Client: The target is the bacterial small ribosomal subunit protein uS8: MDTIADMLVRMQNALRSRKESVDIPQSKMKEEIAKILLAEGYIAKIEPHAKMNKKSLRLVLKYGTKKKGVISGMKRISTPGRRIYIGSDDVPYVQSGFGTAIISTSKGLMTDSQARKGKIGGEVICYVW

The starting antibody Fv is: VH: QVQLQESGPGLVKPSETLSLTCTVSGFSVSKKLWHWVRQAPGKGLEWLGVIYLGLPANYNTPFTSRLTISVDTSKNQFSLKLSSVTAADTAVYYCARSDHYAGAHWGQGTLVTVSS VL: EIVLTQSPDFQSVTPKEKVTITCRASQSIDDWLHWYQQKPDQSPKLLIKHATTLQSGIPSRFSGSGSGTDFTLTINSLEAEDAATYYCQQHWDVPLTFGQGTKLEIK

The predicted pose of the binder on its target:
């Protein structure tokens, strides 16, 4: 149903269980989200993975001091039943220790900082912090 | 033409919750970024936080445990609640809307005094 | 947190003179700095946005310059009505912060 929410739940469950990695069913949107998470330092690596003839993404998770995940939390913002859009001069901020919002724009997925400074709006996909 | 007006009690007792409402006219509160800013008597401006409808609010660091900003679309208002107030919270409170990330529209401000 | 330091804190000036107020940021904020004027018992009024862009309805004697860490508000040929406190404000990152203010008085 909401495959992005499923991705976020799988990552949060894996982090809570202190797993080294998590496998996510592949899609273009999920791959782009994972690329942003990698570029922003929230995950260590993205590996292509095949499991029973199904393509998936293997996301190598990051842990800091005391085996705490680098990701403190994730929240699905826009959902299929309720989409949340922001204008080019309304890009929000993510609080809770230098968090990131992932924004879907006409120029692709980008962070809240990139969207704000590039003065472009779009759909708020999720928060990561 | 957008207009903002703060309202709420002018006197609040220490340890209680300061509660203010900003009524927005001429524009929908469901769009744009809406801010709260305060100014202690004789002092400078202090940003408190910002909200966009449907998204978590962002709060200035000293206030993250005491401050809640929320939106009421049915009344076209957004509000501020600051818990556990002290005399240090005595200030003029302003609501504002940013345009192009600059504070182009401000309410007239409302003085809130925290006193026994 | 980005700290903005204004200079001077206070200035007594004669009408028709040129006034310069500076704002220094503790880190680069590109051109994401705004200037406000506040008269006694009034709300702040936006003068300059994004370092150099004059807000609609503001007299052309006001101008802004700078980028990065050093910014200047200039009032060419000061008028008596310009007696006010002036604040810079950054919108590069949260928490949003203001300078401590510069009070201008007419001598």
């Amino acid at each position: 149903m909401d495959t992005i929410a499923d991705m976020l739940v799988r990552m949060q469950n894996a982090l809570r269980s202190r797993k080294e990695s998590v496998d996510i069913p592949q899609s273009k949107m999920k791959e782009e989200i994972a690329k942003i998470l990698l570029a922003e330092g929230y995950i260590a690596k993205i590996e292509p993975h095949a499991k029973m003839n199904k393509k998936s993404l293997r996301l190598v998770l990051k842990y800091g001091t005391k085996k705490k995940g680098v990701i403190s939390g994730m929240k699905r913002i826009s959902t299929p039943g309720r989409r949340i859009y922001i204008g080019s001069d309304d890009v929000p901020y993510v609080q809770s220790g230098f968090g990131t919002a992932i924004i879907s724009t006409s120029k692709g997925l980008m962070t809240d900082s990139q969207a704000r400074k590039g003065k472009i709006g779009g759909e708020v996909i999720c928060y990561v912090w | 033409q957008v207009q903002l007006q703060e309202s709420g009690p002018g006197l609040v007792k220490p340890s209680e919750t300061l509660s203010l409402t900003c009524t927005v006219s001429g524009f929908s509160v469901s769009k744009k970024l809406w801010h709260w800013v305060r100014q202690a008597p004789g002092k400078g401006l202090e940003w408190l936080g910002v909200i966009y409808l449907g998204l978590p609010a962002n709060y200035n660091t000293p206030f993250t445990s005491r401050l809640t900003i929320s939106v009421d679309t049915s009344k076209n208002q957004f509000s501020l609640k600051l818990s556990s107030v002290t005399a240090a919270d005595t200030a003029v409170y302003y609501c504002a809307r940013s345009d192009h990330y600059a504070g182009a529209h401000w309410g007239q401000g409302t003085l809130v005094t925290v006193s026994s | 947190e980005i700290v903005l330091t204004q200079s001077p804190d206070f200035q007594s000036v004669t009408p028709k003179e040129k006034v310069t107020i500076t704002c220094r940021a503790s880190q680069s904020i590109d051109d994401w700095l705004h200037w406000y004027q506040q008269k006694p018992d009034q709300s702040p009024k936006l003068l300059i946005k994004h370092a150099t862009t004059l807000q609609s309805g503001i007299p052309s004697r006001f101008s802004g310059s700078g980028s990065g860490t050093d910014f200047t508000l200039t009032i060419n040929s000061l008028e008596a009505e310009d007696a006010a406190t002036y604040y810079c404000q950054q919108h590069w990152d949260v928490p949003l912060t203001f300078g401590q203010g510069t009070k201008l008085e007419i001598k």

Where do they meet?

Consultant: Mainly along the target's loop from S88 to Y93, its neighboring strands, and the helix bearing R116 and K117. H: and L: mark the antibody's heavy and light chains, each numbered sequentially; unprefixed residues are the target's. All structures and outcomes here are computed, not measured.

Client: What does L:H91→S do?

Consultant: L:H91, in CDR-L3, rests against Y93 and hydrogen bonds to it. The serine version ranks better and becomes the working design. Serine bonds to Y93 through its backbone, while H:Y101 gains contact with that ring. Removing the histidine may let Y93 settle between the chains.

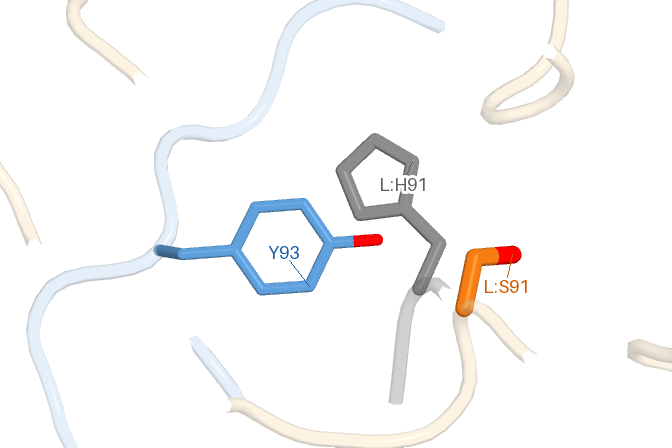
L:H91→S beside Y93, with the old side chain gray, the new one orange and the target blue. Only one of the repeated predictions is pictured each time, with dashes for its possible hydrogen bonds; the description keeps to bonds found in a majority of the models.

Client: And H:L55→F?

Consultant: This CDR-H2 leucine lies on the hydrophobic patch of I77, P92 and V124. The ranking hardly moves, so leucine stays. Phenylalanine keeps P92 and V124 but loses I77, suggesting that a larger nonpolar group adds little here.

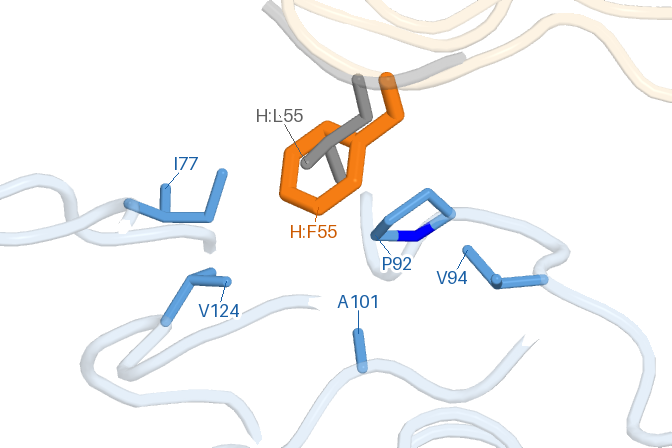
H:L55→F with I77, P92 and V124.

Client: What about H:Y101→H?

Consultant: The CDR-H3 tyrosine hydrogen bonds to the backbone of S88 and V91 and touches D89, Y93 and R116. Histidine is predicted to bind worse and is not kept. It retains most contacts and adds D90, but misses the S88 bond, probably because it is shorter.

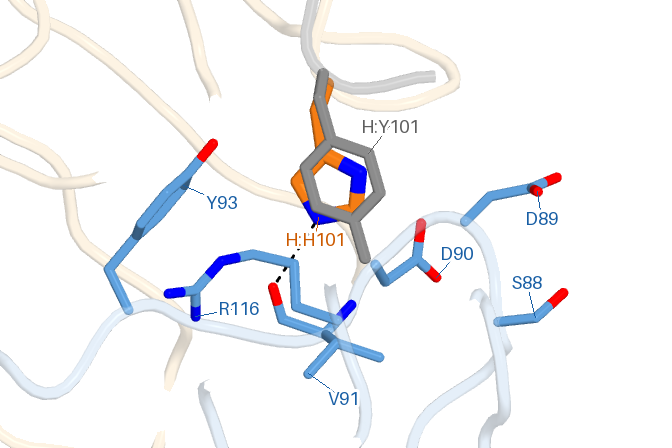
H:Y101→H among S88, D89, V91, Y93 and R116.

Client: How does H:Y101→G fare?

Consultant: It removes the same ring from between the target's loop and R116. The design ranks far worse, and no reliable binding arrangement emerges. Glycine presumably replaces neither the ring's packing nor the hydroxyl's bonding.

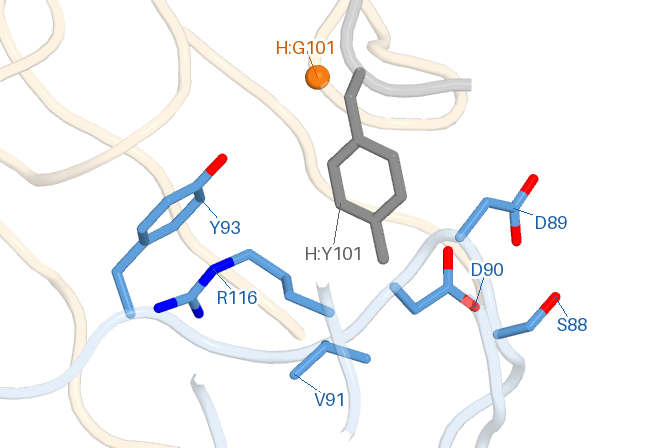
H:Y101→G with S88, V91, Y93 and R116.

Client: What happens with H:L33→F?

Consultant: H:L33, in CDR-H1, sits against P92 and Y93. The substitution is computed to be strongly unfavorable. The complex cannot be placed with confidence, so crowding of the loop by the bulkier ring is only an inference.

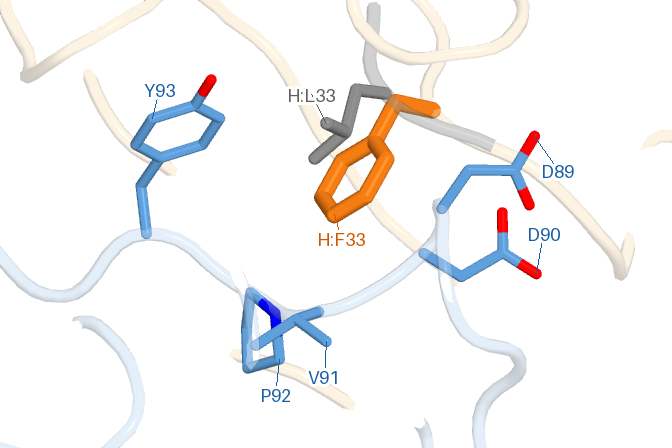
H:L33→F beside the target loop from D89 to Y93.

Client: And H:L53→A?

Consultant: This CDR-H2 leucine has no consistent contact with the target. Alanine is superior by the score and joins L:S91 in the working design. It makes no lasting contact either, although H:Y101 now also leans on S88. The contacts do not really explain the gain.

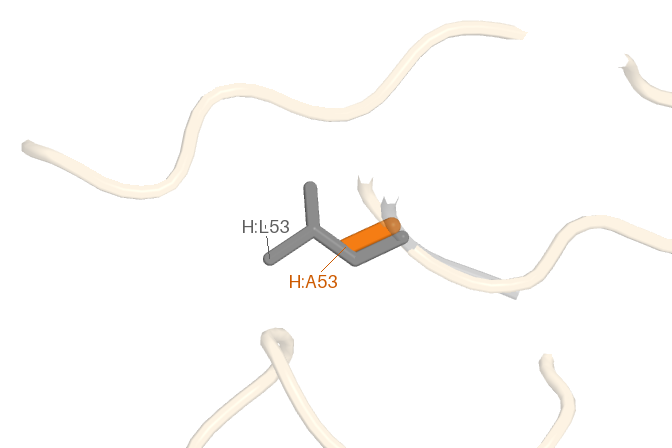
H:L53→A, with no target residue near enough to draw.

Client: On that background, what does H:L33→F do?

Consultant: Here the leucine touches D90 and Y93. Phenylalanine is predicted to bind much worse, again without a dependable placement. Trimming H:L53 apparently makes no room for it, and H:L33 stays.

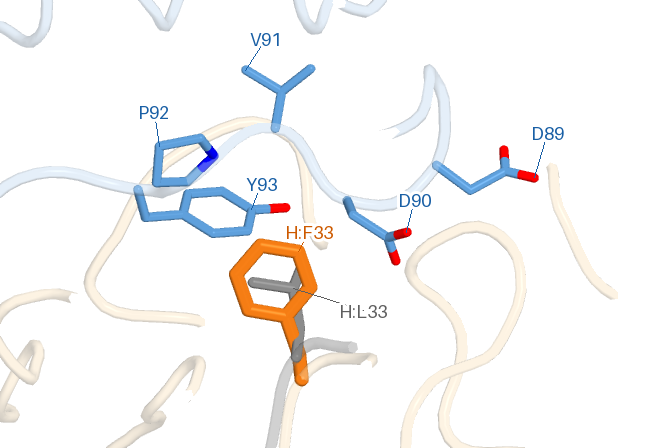
H:L33→F with D90, Y93 and neighboring loop residues.

Client: How about H:K32→R?

Consultant: This CDR-H1 lysine forms a salt bridge with D90 in the working design. Arginine is computed to be roughly neutral, so lysine remains. It keeps the bridge, adds a backbone hydrogen bond to D90 and touches D89, while contacts with I77 and K119 lapse elsewhere. Either positive side chain seems to serve this acidic pair.

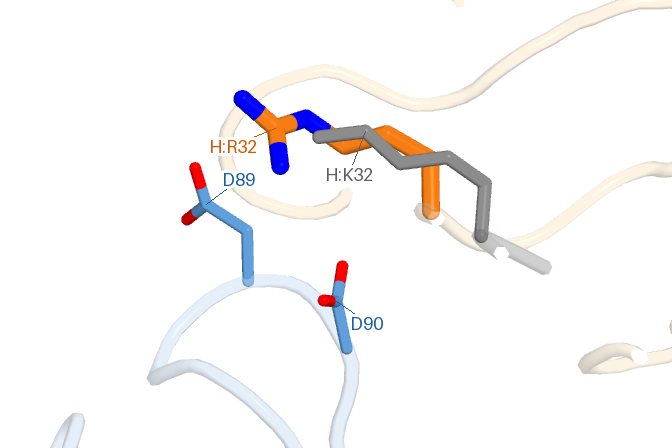
H:K32→R next to D89 and D90.

Client: What does L:D31→G change?

Consultant: The aspartate, in CDR-L1, only grazes K119. Replacing it with glycine is expected to hurt, and aspartate is retained. Glycine has no steady target contact, and new contacts elsewhere with V94 and S96 do not compensate. The negative charge may matter near K119 even without a firm bridge, or glycine may loosen the CDR.

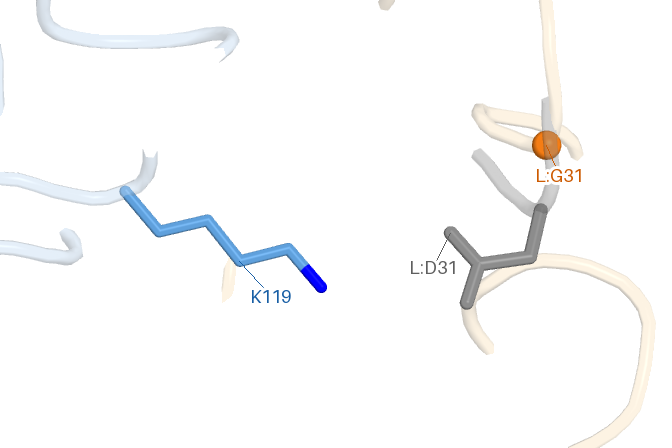
L:D31→G near K119.

Client: And H:H100→W?

Consultant: This CDR-H3 histidine lies against D89 and hydrogen bonds to it. Tryptophan is far inferior by the score. Its complex is too uncertain to read contacts from, but the large indole probably fits poorly where a compact polar ring meets the aspartate.

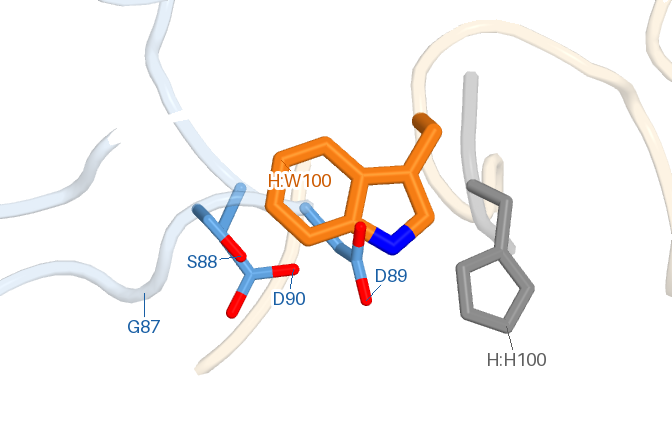
H:H100→W laid onto the earlier design's pose, beside G87, S88, D89 and D90.

Client: What about L:S91→M?

Consultant: The serine bonds to Y93 through its backbone. Methionine ranks about level, so serine stays. The backbone bond persists, although the H:K32 bridge to D90 and the H:L55 contact with I77 drop out. A longer side chain seems tolerable when it can bend.

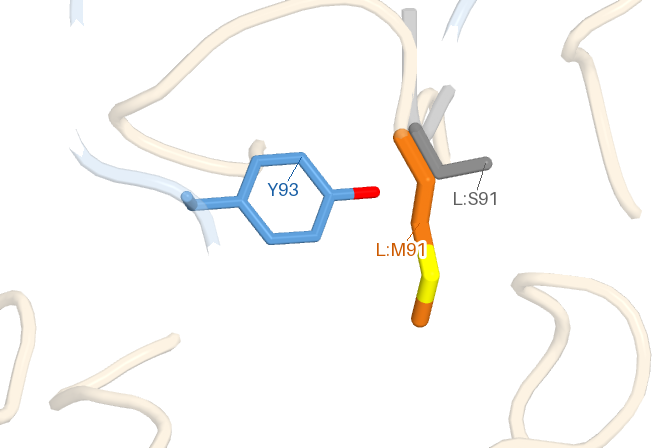
L:S91→M beside Y93.

Client: And L:S91→F?

Consultant: This starts from the same serine and its backbone bond to Y93. Phenylalanine ranks far worse. That bond survives, but H:L33 and H:V50 both lose contact with Y93. Since histidine also trails serine, a rigid ring here probably disturbs how Y93 is seated.

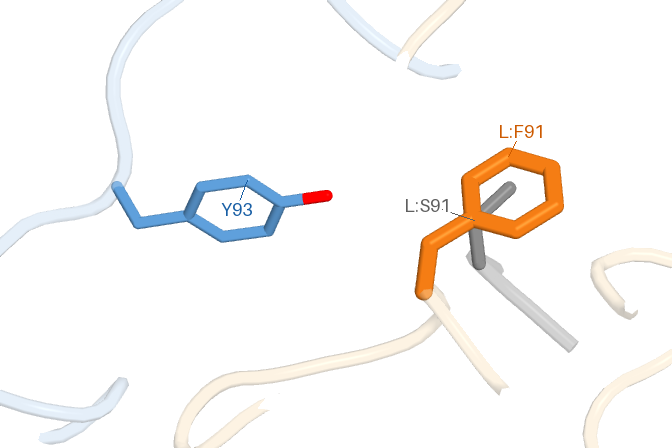
L:S91→F beside Y93.

Client: How does L:D31→R compare with the working design?

Consultant: The aspartate is just within reach of K119. Arginine is expected to hurt badly and leaves the binding arrangement unresolved. Repulsion from K119 is plausible: removing the negative charge is costly, and reversing it costs more.

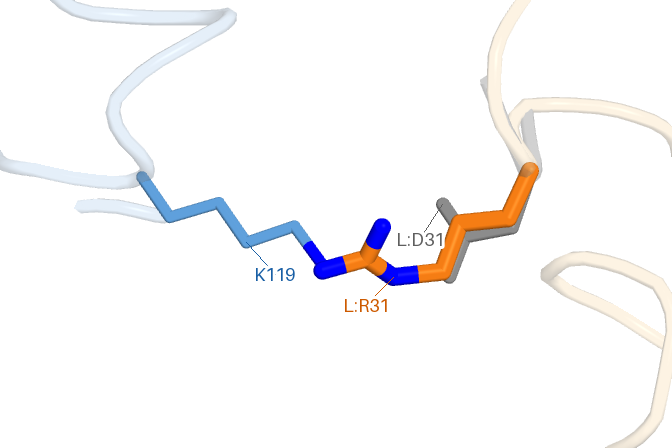
L:D31→R laid onto the earlier design's pose, near K119.

Client: What does H:Y101→H do with H:A53 present?

Consultant: The tyrosine now rests on S88 as well as D89, Y93 and R116, and still bonds to the S88 and V91 backbone. Histidine is computed to be unfavorable here too. It holds the V91 bond and touches D90 but loses S88 entirely, which again points to insufficient reach.

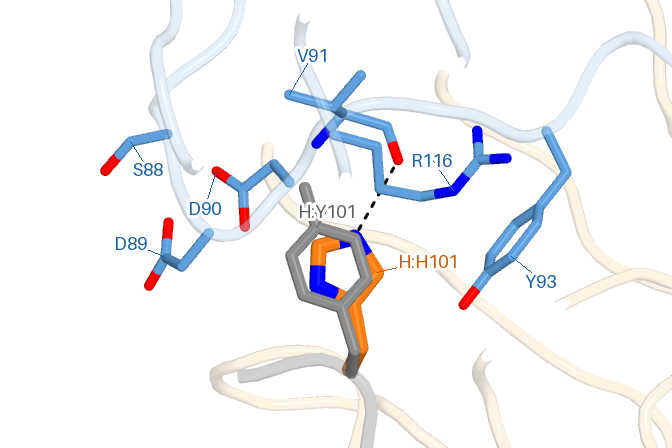
H:Y101→H with S88, D90, V91, Y93 and R116.

Client: And H:N58→A?

Consultant: This CDR-H2 asparagine touches Y93 and hydrogen bonds to its backbone. The alanine design is predicted to bind better and becomes the working design. Alanine gives up the bond but still touches Y93, and neighboring H:Y59 gains a backbone hydrogen bond to Q95. A smaller side chain may let this stretch approach the target's loop more closely.

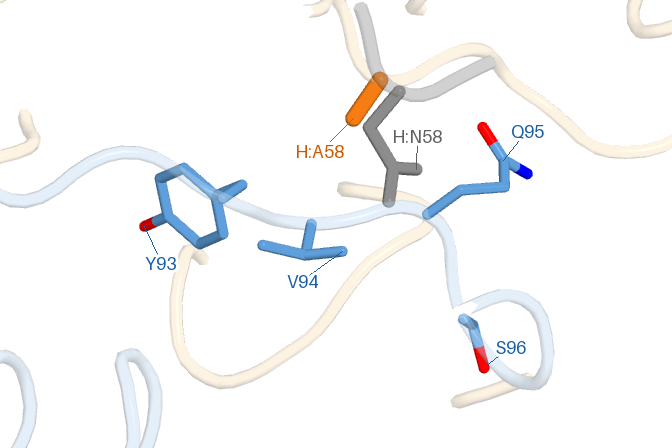
H:N58→A with Y93, V94, Q95 and S96.

Client: What happens with H:L33→D?

Consultant: The leucine is in contact with D90 and Y93. By the score, aspartate is far inferior. It only brushes the stretch from D90 to Y93, so it probably sacrifices nonpolar packing while putting a like charge beside D90.

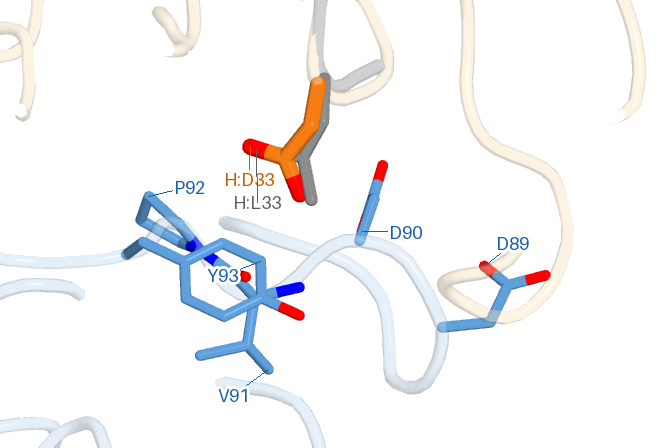
H:L33→D along the target loop from D89 to Y93.

Client: And H:A58→F?

Consultant: The alanine sits against Y93. Phenylalanine ranks much worse, so alanine stays. The ring meets V94 and Q95 instead, and both the H:Y59 bond to Q95 and the L:D93 salt bridge with K117 disappear. Bulk here likely holds the loop away, consistent with alanine outranking asparagine.

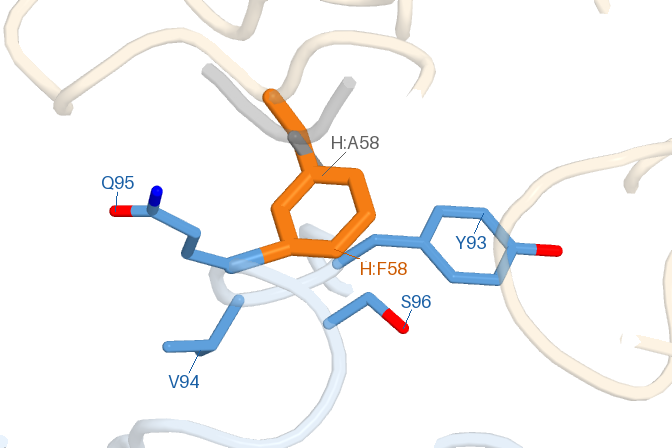
H:A58→F with Y93, V94, Q95 and S96.

Client: Which design is best overall?

Consultant: The one carrying L:H91→S/H:L53→A/H:N58→A. It ranks far better than the start, and its interface is predicted with confidence. Its sequence is: VH: QVQLQESGPGLVKPSETLSLTCTVSGFSVSKKLWHWVRQAPGKGLEWLGVIYAGLPAAYNTPFTSRLTISVDTSKNQFSLKLSSVTAADTAVYYCARSDHYAGAHWGQGTLVTVSS VL: EIVLTQSPDFQSVTPKEKVTITCRASQSIDDWLHWYQQKPDQSPKLLIKHATTLQSGIPSRFSGSGSGTDFTLTINSLEAEDAATYYCQQSWDVPLTFGQGTKLEIK

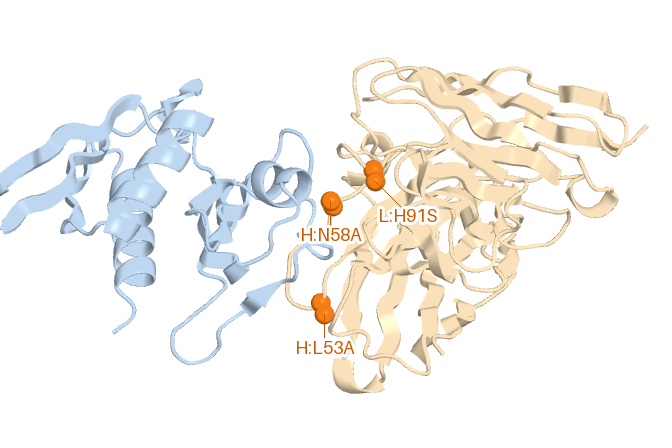
The whole final complex, target pale blue and binder pale orange, with side chains that differ from the start as orange spheres.

Client: So what does this target want from a binder?

Consultant: The predictions favor a close, uncrowded seat for Y93, lined by H:L33, H:V50, H:A58, H:Y101, L:V94 and L:L96, with a backbone bond from L:S91. They favor tyrosine at H:101, long enough to bond to the loop's backbone at S88, and a medium aliphatic side chain at H:33. Small residues do best at H:58 and, for unclear reasons, H:53, while L:91 accepts a small or flexible one.

Around that center, they favor a nonpolar group at H:55 and complementary charges: positive at H:32 beside D89 and D90, negative at L:31 near K119. L:W32, L:W92 and L:D93 meet K117 in the modelled complex, though no substitution tests them. The things to avoid are rings at H:33, H:58 and L:91, tryptophan in place of H:H100, an acid at H:33, a shorter side chain at H:101, and removing or reversing the charge at L:31.